Designing a minibinder against a pyridoxamine 5'-phosphate oxidase domain protein

A lone tryptophan sits in a loop at the binding site, which also takes in hydrophobic strands, glycine-containing loops and a positively charged helical stretch. The target is a pyridoxamine 5'-phosphate oxidase N-terminal domain-containing protein from Actinomycetes, and the binder is a helical miniprotein of 77 residues. All structures and changes in binding described here are a model's predictions, not laboratory measurements.

Target sequence: MKDWNDAARLFSTTAVAHLATLQPDGAPQVVPLWIDRHGDDALVLFSGAGSRKDRNITRDARVALSITAPDDPYVMAAVRGTVVERVEGEAGMALIDGLSQKYAGKPYGVREGLVAFIIRPTSWWSHDYGDAG

Starting binder: SKRKLTPQEKYSRFLRRLAAVAKEMSGVTEEISKVFEKYLSRAEKAKTDDEFDRAADDFLFDSWPIARKAGVNLLVF

The predicted pose of the binder on its target:
């Protein structure tokens, strides 16, 4: 079984992730975004409330993610998962500020109208050639 | 009398707030405001989700180089 900690490593870095969601007709939508680990076994990301990704996730919680290291496209992780929580209000804003602190070194500038999503991974794989394993 | 915002209306409000944050950063005030007003006009006239989504996509497309120049992160859509 592949170790989640190996796949999750890139998501704790400042690499940009790409999120796939399902549109009403089943077609994919893919967008770049900020992401982070959440606890031992989840991921967190956020969006403007009512965005296409928010509407897609609300209708169908299945998602997928891809991430590569900025300086080596062969260092990567791919994740399939399900959104298990949609977090609004002060709790959501705290998660978003944590992401903004990681990527930008400061709290996020928009203070309302946002939602955070907690994703439970269901399958994953990754490669990191720098470790020479 | 009490109205509930549709998801699309919530998104328009988010985009207005995002544009306001970009306005506070020098050099982008008129550019981002112009792009947002074009979006708002189209979004208010949209009769279908597809028309709304096209307007929102065009806002993000038009605002992307402006945000990059100003250092405003749009990686939330």
């Amino acid at each position: 079984m592949k170790d989640w900690n190996d796949a999750a490593r890139l998501f704790s870095t400042t690499a940009v992730a790409h999120l796939a969601t399902l549109q009403p007709d089943g077609a994919p939508q893919v967008v770049p975004l900020w992401i982070d680990r959440h606890g031992d076994d989840a991921l967190v990301l956020f969006s403007g409330a009512g965005s296409r990704k928010d509407r897609n996730i609300t209708r169908d919680a299945r998602v997928a993610l891809s991430i590569t290291a900025p300086d080596d496209p062969y260092v990567m992780a791919a994740v399939r998962g399900t959104v298990v929580e949609r977090v609004e209000g002060e709790a959501g804003m705290a998660l978003i500020d944590g992401l903004s602190q990681k990527y930008a070194g400061k709290p996020y500038g928009v203070r309302e109208g946002l939602v955070a999503f907690i994703i439970r991974p269901t399958s994953w794989w990754s490669h990191d050639y720098g470790d020479a394993g | 009398s009490k109205r509930k915002l549709t998801p699309q209306e919530k998104y328009s409000r988010f985009l207005r707030r995002l544009a306001a944050v970009a306005k506070e950063m020098s050099g982008v005030t008129e550019e981002i405001s112009k792009v947002f007003e074009k979006y708002l006009s189209r979004a208010e006239k949209a009769k279908t989700d597809d028309e709304f989504d096209r307007a929102a996509d065009d806002f993000l497309f038009d605002s992307w180089p402006i945000a990059r120049k100003a250092g405003v992160n749009l990686l939330v859509f």

On the binder's first helix, Y11 lies against target residues A49 to S51, while F14, R17, L18 and V21 gather around target V110. On its third helix, D53 and D57 pair with target R52. Its C-terminal loop reaches the tryptophan, target W34. Each round makes substitutions in the parent sequence, meaning the best design so far.

Round 1. F14->L with L75->R makes the design less likely to bind, by the model. In the parent sequence, F14 rests against target G48, V110 and L114, while L75 only grazes target P32 and L33. The variant cannot be placed reliably, so its contacts are unknown. Losing the aromatic ring may loosen the packing, but either substitution could be responsible, and neither is kept.

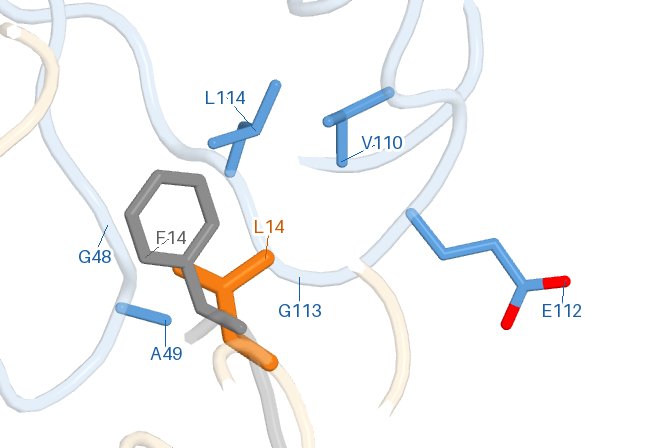
Binder F14->L beside target G48, V110 and L114, with the old side chain gray, the new one orange and target residues blue. Dashes in these pictures mark polar contacts in a single prediction; the text goes by what most predictions agree on, which may be fewer bonds.

Round 2. With L18->R and D53->E, the model finds binding less likely. Binder L18 normally touches target V110, and binder D53 forms salt bridges with target R52 and R55. No dependable pose emerges for the variant. Arginine brings charge to a hydrophobic contact, and glutamate keeps its charge but reaches farther, so either could disturb the fit. Both are dropped.

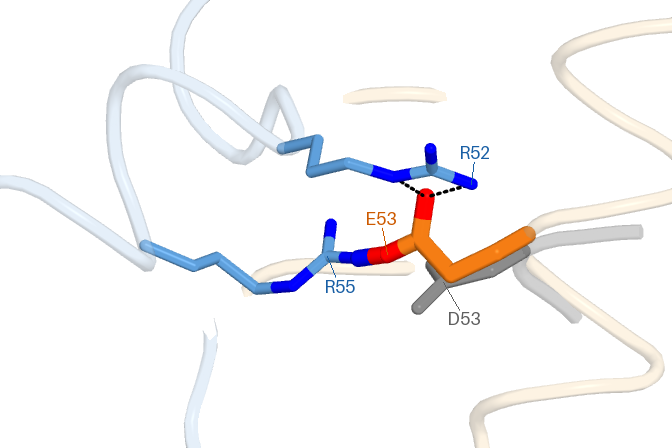
Binder D53->E with target R52 and R55.

Round 3. L75->I leaves the predicted likelihood of binding about the same. The leucine in the binder's terminal loop just brushes target P32 and L33, and isoleucine makes no lasting contact. A backbone hydrogen bond from binder D53 to target R52 also disappears, suggesting that neither interaction contributes much. The parent sequence stands.

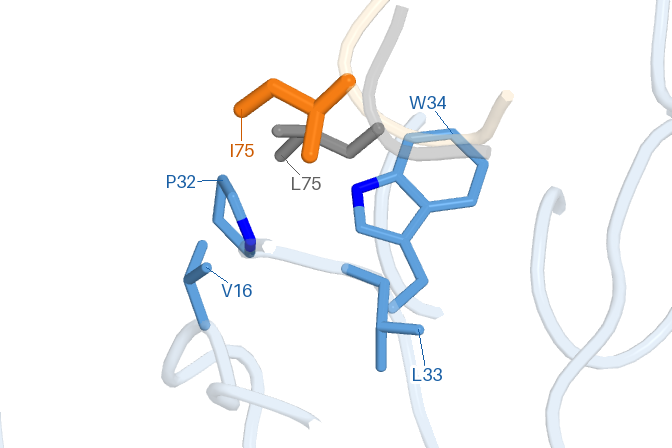
Binder L75->I near target P32, L33 and W34.

Round 4. After R17->K, the design is about as likely to bind as before, by the model. Lysine on the first helix preserves the salt bridge to target E112 but gives up arginine's contact with target V110. A long, positive side chain of either kind appears to serve here. R17 stays.

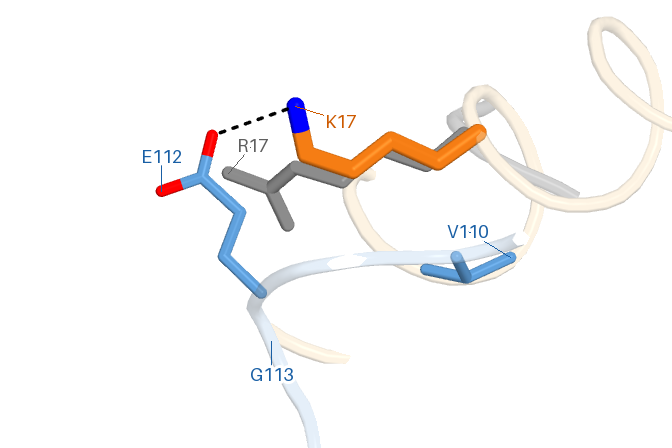
Binder R17->K with target V110 and E112.

Round 5. Y11->R lowers the modelled chance of binding. The binder's tyrosine lies over target G50 and S51, and its backbone hydrogen bonds to that of target A49. Arginine yields no trustworthy pose. A flat ring plausibly suits this loop of small residues better than a flexible, positive chain, especially with target R52 nearby. Y11 is retained.

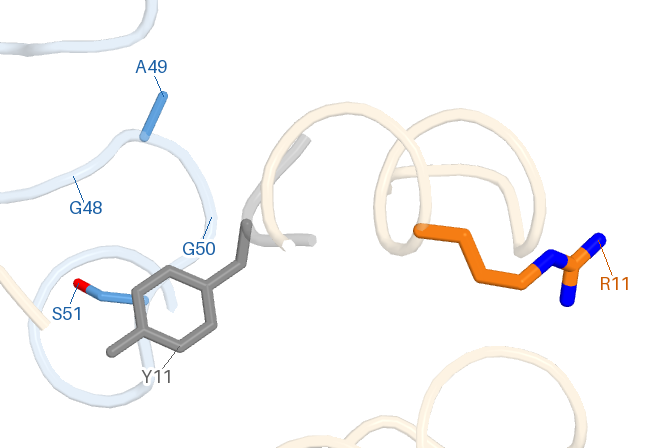
Binder Y11->R, laid onto the earlier design's pose, beside target A49, G50 and S51.

Round 6. Combining V21->A and D53->W makes binding far less likely in the model. Binder V21 sits against target G109 and V110, which alanine would cover less fully. Tryptophan replaces the acid facing target R52 and R55 with a bulky, neutral ring. Both are plausible costs, though the variant's placement is too uncertain to show either, and the pair is discarded.

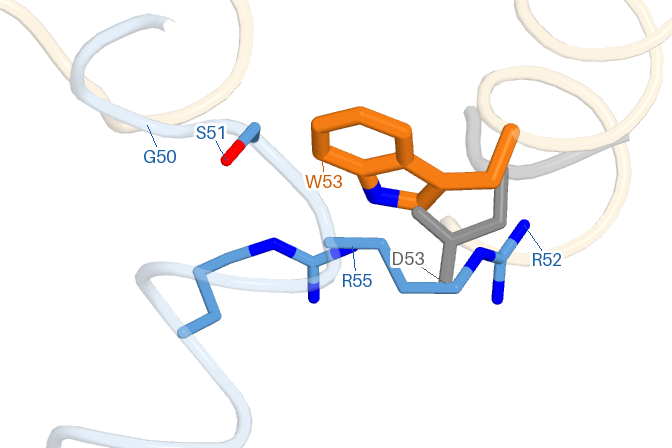
Binder D53->W near target S51, R52 and R55.

Round 7. D53->K alone gives a design that is far less likely to bind, by the model. The aspartate's salt bridges to target R52 and R55 are no longer possible, and the variant finds no settled position. Repulsion between lysine and these arginines is the natural inference, on top of the lost attraction. The parent sequence keeps D53.

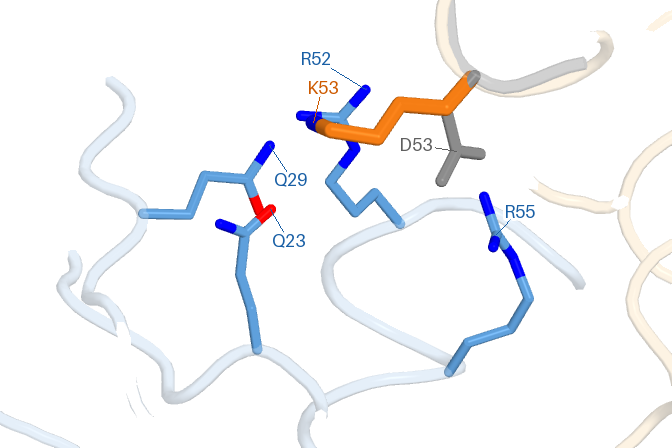
Binder D53->K, laid onto the earlier design's pose, with target R52 and R55.

Round 8. With D57->P, the predicted likelihood of binding falls sharply. Binder D57 forms a salt bridge with target R52 from within the third helix. Proline removes the charge and also lacks the backbone hydrogen that a helix needs. Without a reliable pose, the lost bridge cannot be separated from possible damage to the helix. D57 remains.

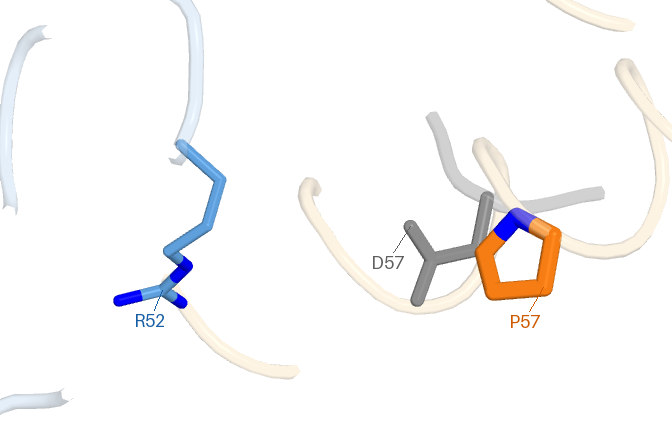
Binder D57->P beside target R52.

Round 9. M25->E makes the design far more likely to bind, by the model. Methionine on the first helix has no consistent target contact, whereas glutamate forms a salt bridge with target K106. Binder F77 also gains contact with target P32. The new charge pair probably extends the helix's hold along the target loop. This variant becomes the parent sequence.

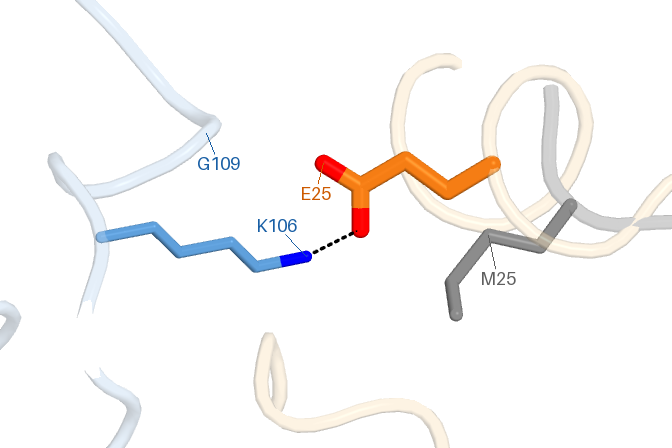
Binder M25->E with target K106 and G109.

Round 10. The model rates F14->L with L74->F as far less likely to bind. Binder L14 still meets target G48 and L114 but trades V110 for G113, and binder position 74 makes no stable contact before or after. The terminal loop gains backbone hydrogen bonds to target Y108 and S47, yet binder Y11 loses its bond to target A49 and binder F77 leaves target P32. This result and round 1 cast suspicion on F14->L without isolating it. Neither substitution carries forward.

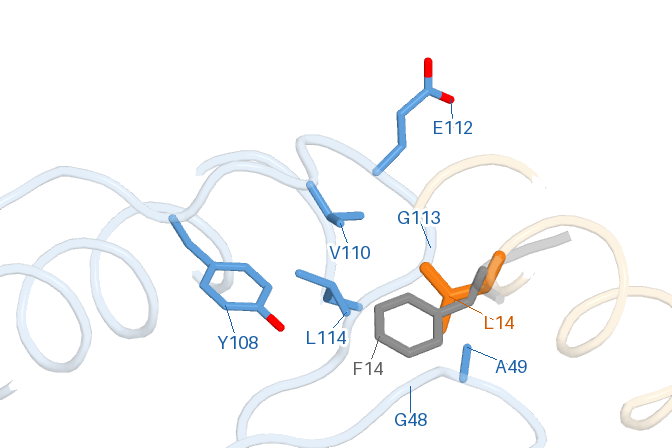
Binder F14->L among target G48, V110, G113 and L114.

Round 11. Together, Q8->Y, D53->N and D57->L make predicted binding far less likely. Binder Q8 only skims target R55, whereas the aspartates form salt bridges with target R55 and R52. The variant has no credible pose. Neutralizing the acids is the likeliest cause, in line with rounds 7 and 8, although the tyrosine may contribute. The parent sequence is unchanged.

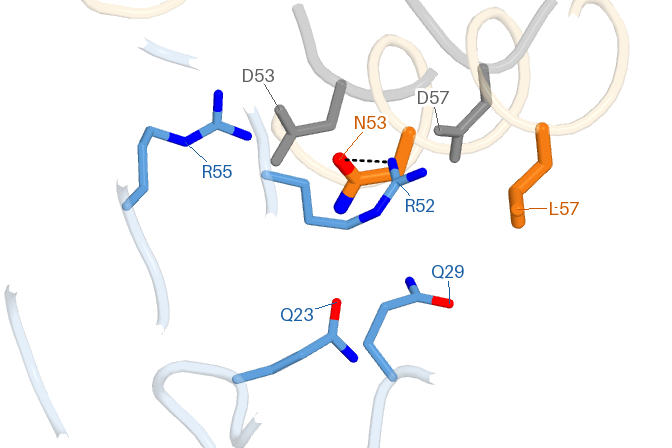
Binder D53->N and D57->L with target R52 and R55.

Round 12. F77->N has little effect on the modelled chance of binding. The binder's last residue gives up its packing against target P32 and L33 for a glancing touch on target S47 and K53. A large hydrophobic side chain therefore seems dispensable here. The parent sequence retains F77.

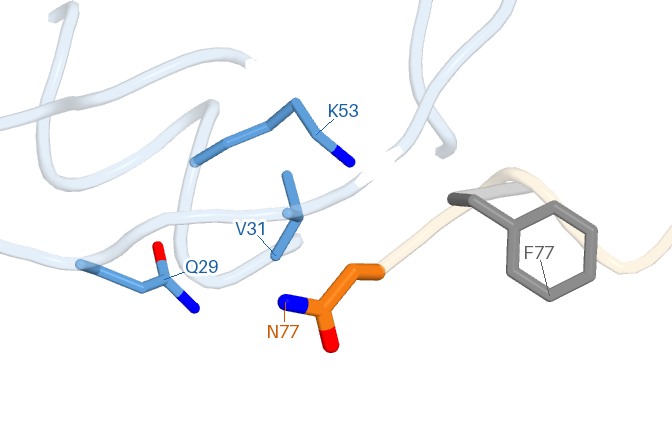
Binder F77->N, with the old binder laid onto the new pose, near target V31 and K53.

Round 13. With Y11->V, R17->Y and L74->F, binding is far less likely, by the model. Valine removes the ring covering target G48, G50 and S51, and tyrosine cannot reproduce the salt bridge to target E112. Binder L74 has no regular contact to lose. The first-helix substitutions are thus the stronger suspects, but the variant's pose is too doubtful to confirm this. All three are set aside.

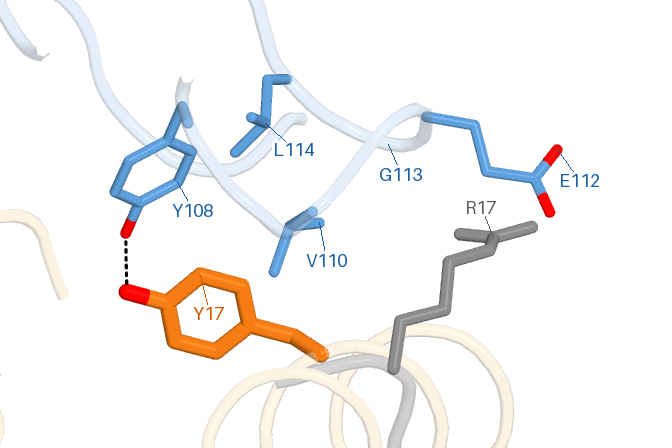
Binder R17->Y near target Y108, V110 and E112.

Round 14. Y39->F, L75->R and F77->N produce a design the model considers far more likely to bind. Where binder L75 had only brushed target Y108, R75 makes a backbone hydrogen bond to it and leans on target W34. Binder N77 nestles against target L33, W34 and F46, hydrogen bonding to the backbones of the latter two and, through its own backbone, to target K53. Binder position 39, on the second helix, has no steady contact either way, so contacts do not explain any part it plays. Since F77->N alone changes little, the gain seems to need at least one of its companions. All three enter the parent sequence.

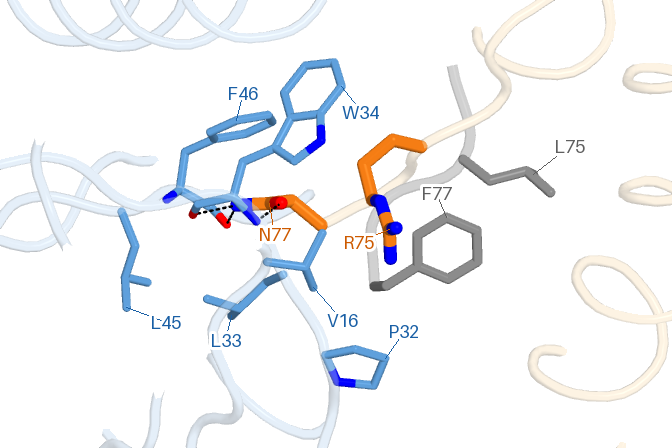
Binder F77->N and L75->R with target L33, W34 and F46.

Round 15. R17->L, V21->M and R54->I greatly reduce the computed likelihood of binding. Leucine cannot keep the salt bridge to target E112, and methionine may crowd target G109 and V110, where valine fits. Binder R54 has only marginal contact with target R52. The variant cannot be positioned with confidence, so the cause stays open, and none of the three is kept.

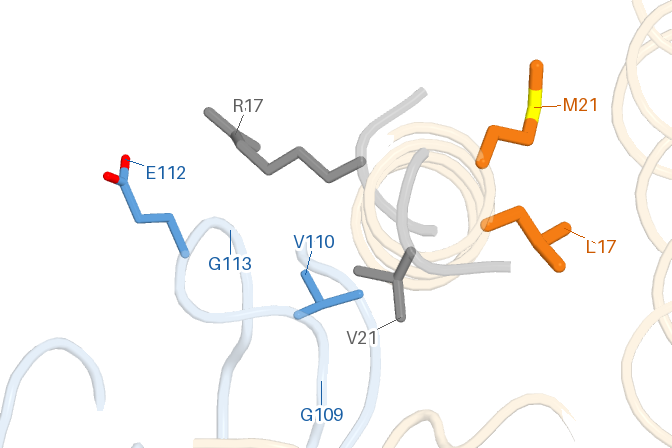
Binder R17->L and V21->M, laid onto the earlier design's pose, beside target G109, V110 and E112.

Round 16. R75->F with N77->S makes the design more likely to bind, by the model. Binder F75 spreads across target P32, L33 and W34, where arginine packed against W34 alone. Binder S77 gives up asparagine's packing, hydrogen bonds to the backbone of target P32 and keeps the backbone bond to target K53. The bond to target Y108 passes to binder L74, and binder N73 gains contact with target A104. The ring may suit this hydrophobic patch while serine leaves it room, though their effects are not separated. Both are kept.

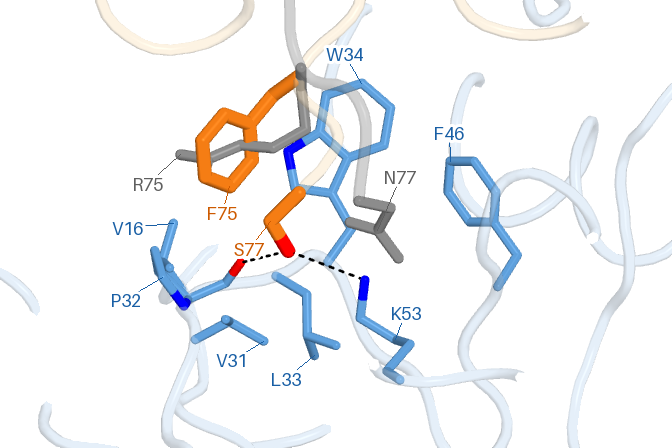
Binder N77->S and R75->F with target P32, L33, W34 and K53.

The best design is that of round 16. It differs from the start by M25->E, Y39->F, L75->F and F77->S, and is far more likely to bind, by the model, with a confidently predicted interface.

Final binder: SKRKLTPQEKYSRFLRRLAAVAKEESGVTEEISKVFEKFLSRAEKAKTDDEFDRAADDFLFDSWPIARKAGVNLFVS

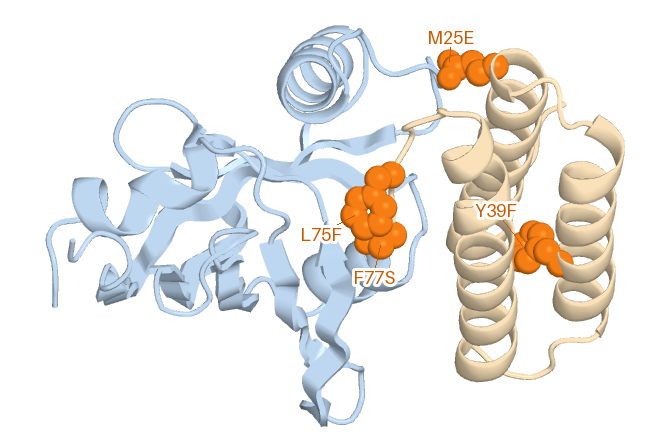
The whole final complex, with the target pale blue, the binder pale orange and side chains that differ from the start as orange spheres.

Against this target, the predictions favor complementary charges around a hydrophobic core. Aspartates at binder positions 53 and 57 meet the target's R52 and R55 patch, glutamate at binder 25 meets target K106, and arginine or lysine at binder 17 meets target E112. The first helix supplies packing, with tyrosine at 11 over the target's G48 to S51 loop and binder F14, L18 and V21 around target V110, although those last three are only tested in combinations. In the terminal loop, the favored arrangement pairs phenylalanine at 75, against target P32, L33 and W34, with a small polar residue at 77 that can bond to the target's backbone. The predictions argue against removing or reversing the third helix's acidic charges, placing proline at binder 57, or stripping the first helix of its aromatic contacts.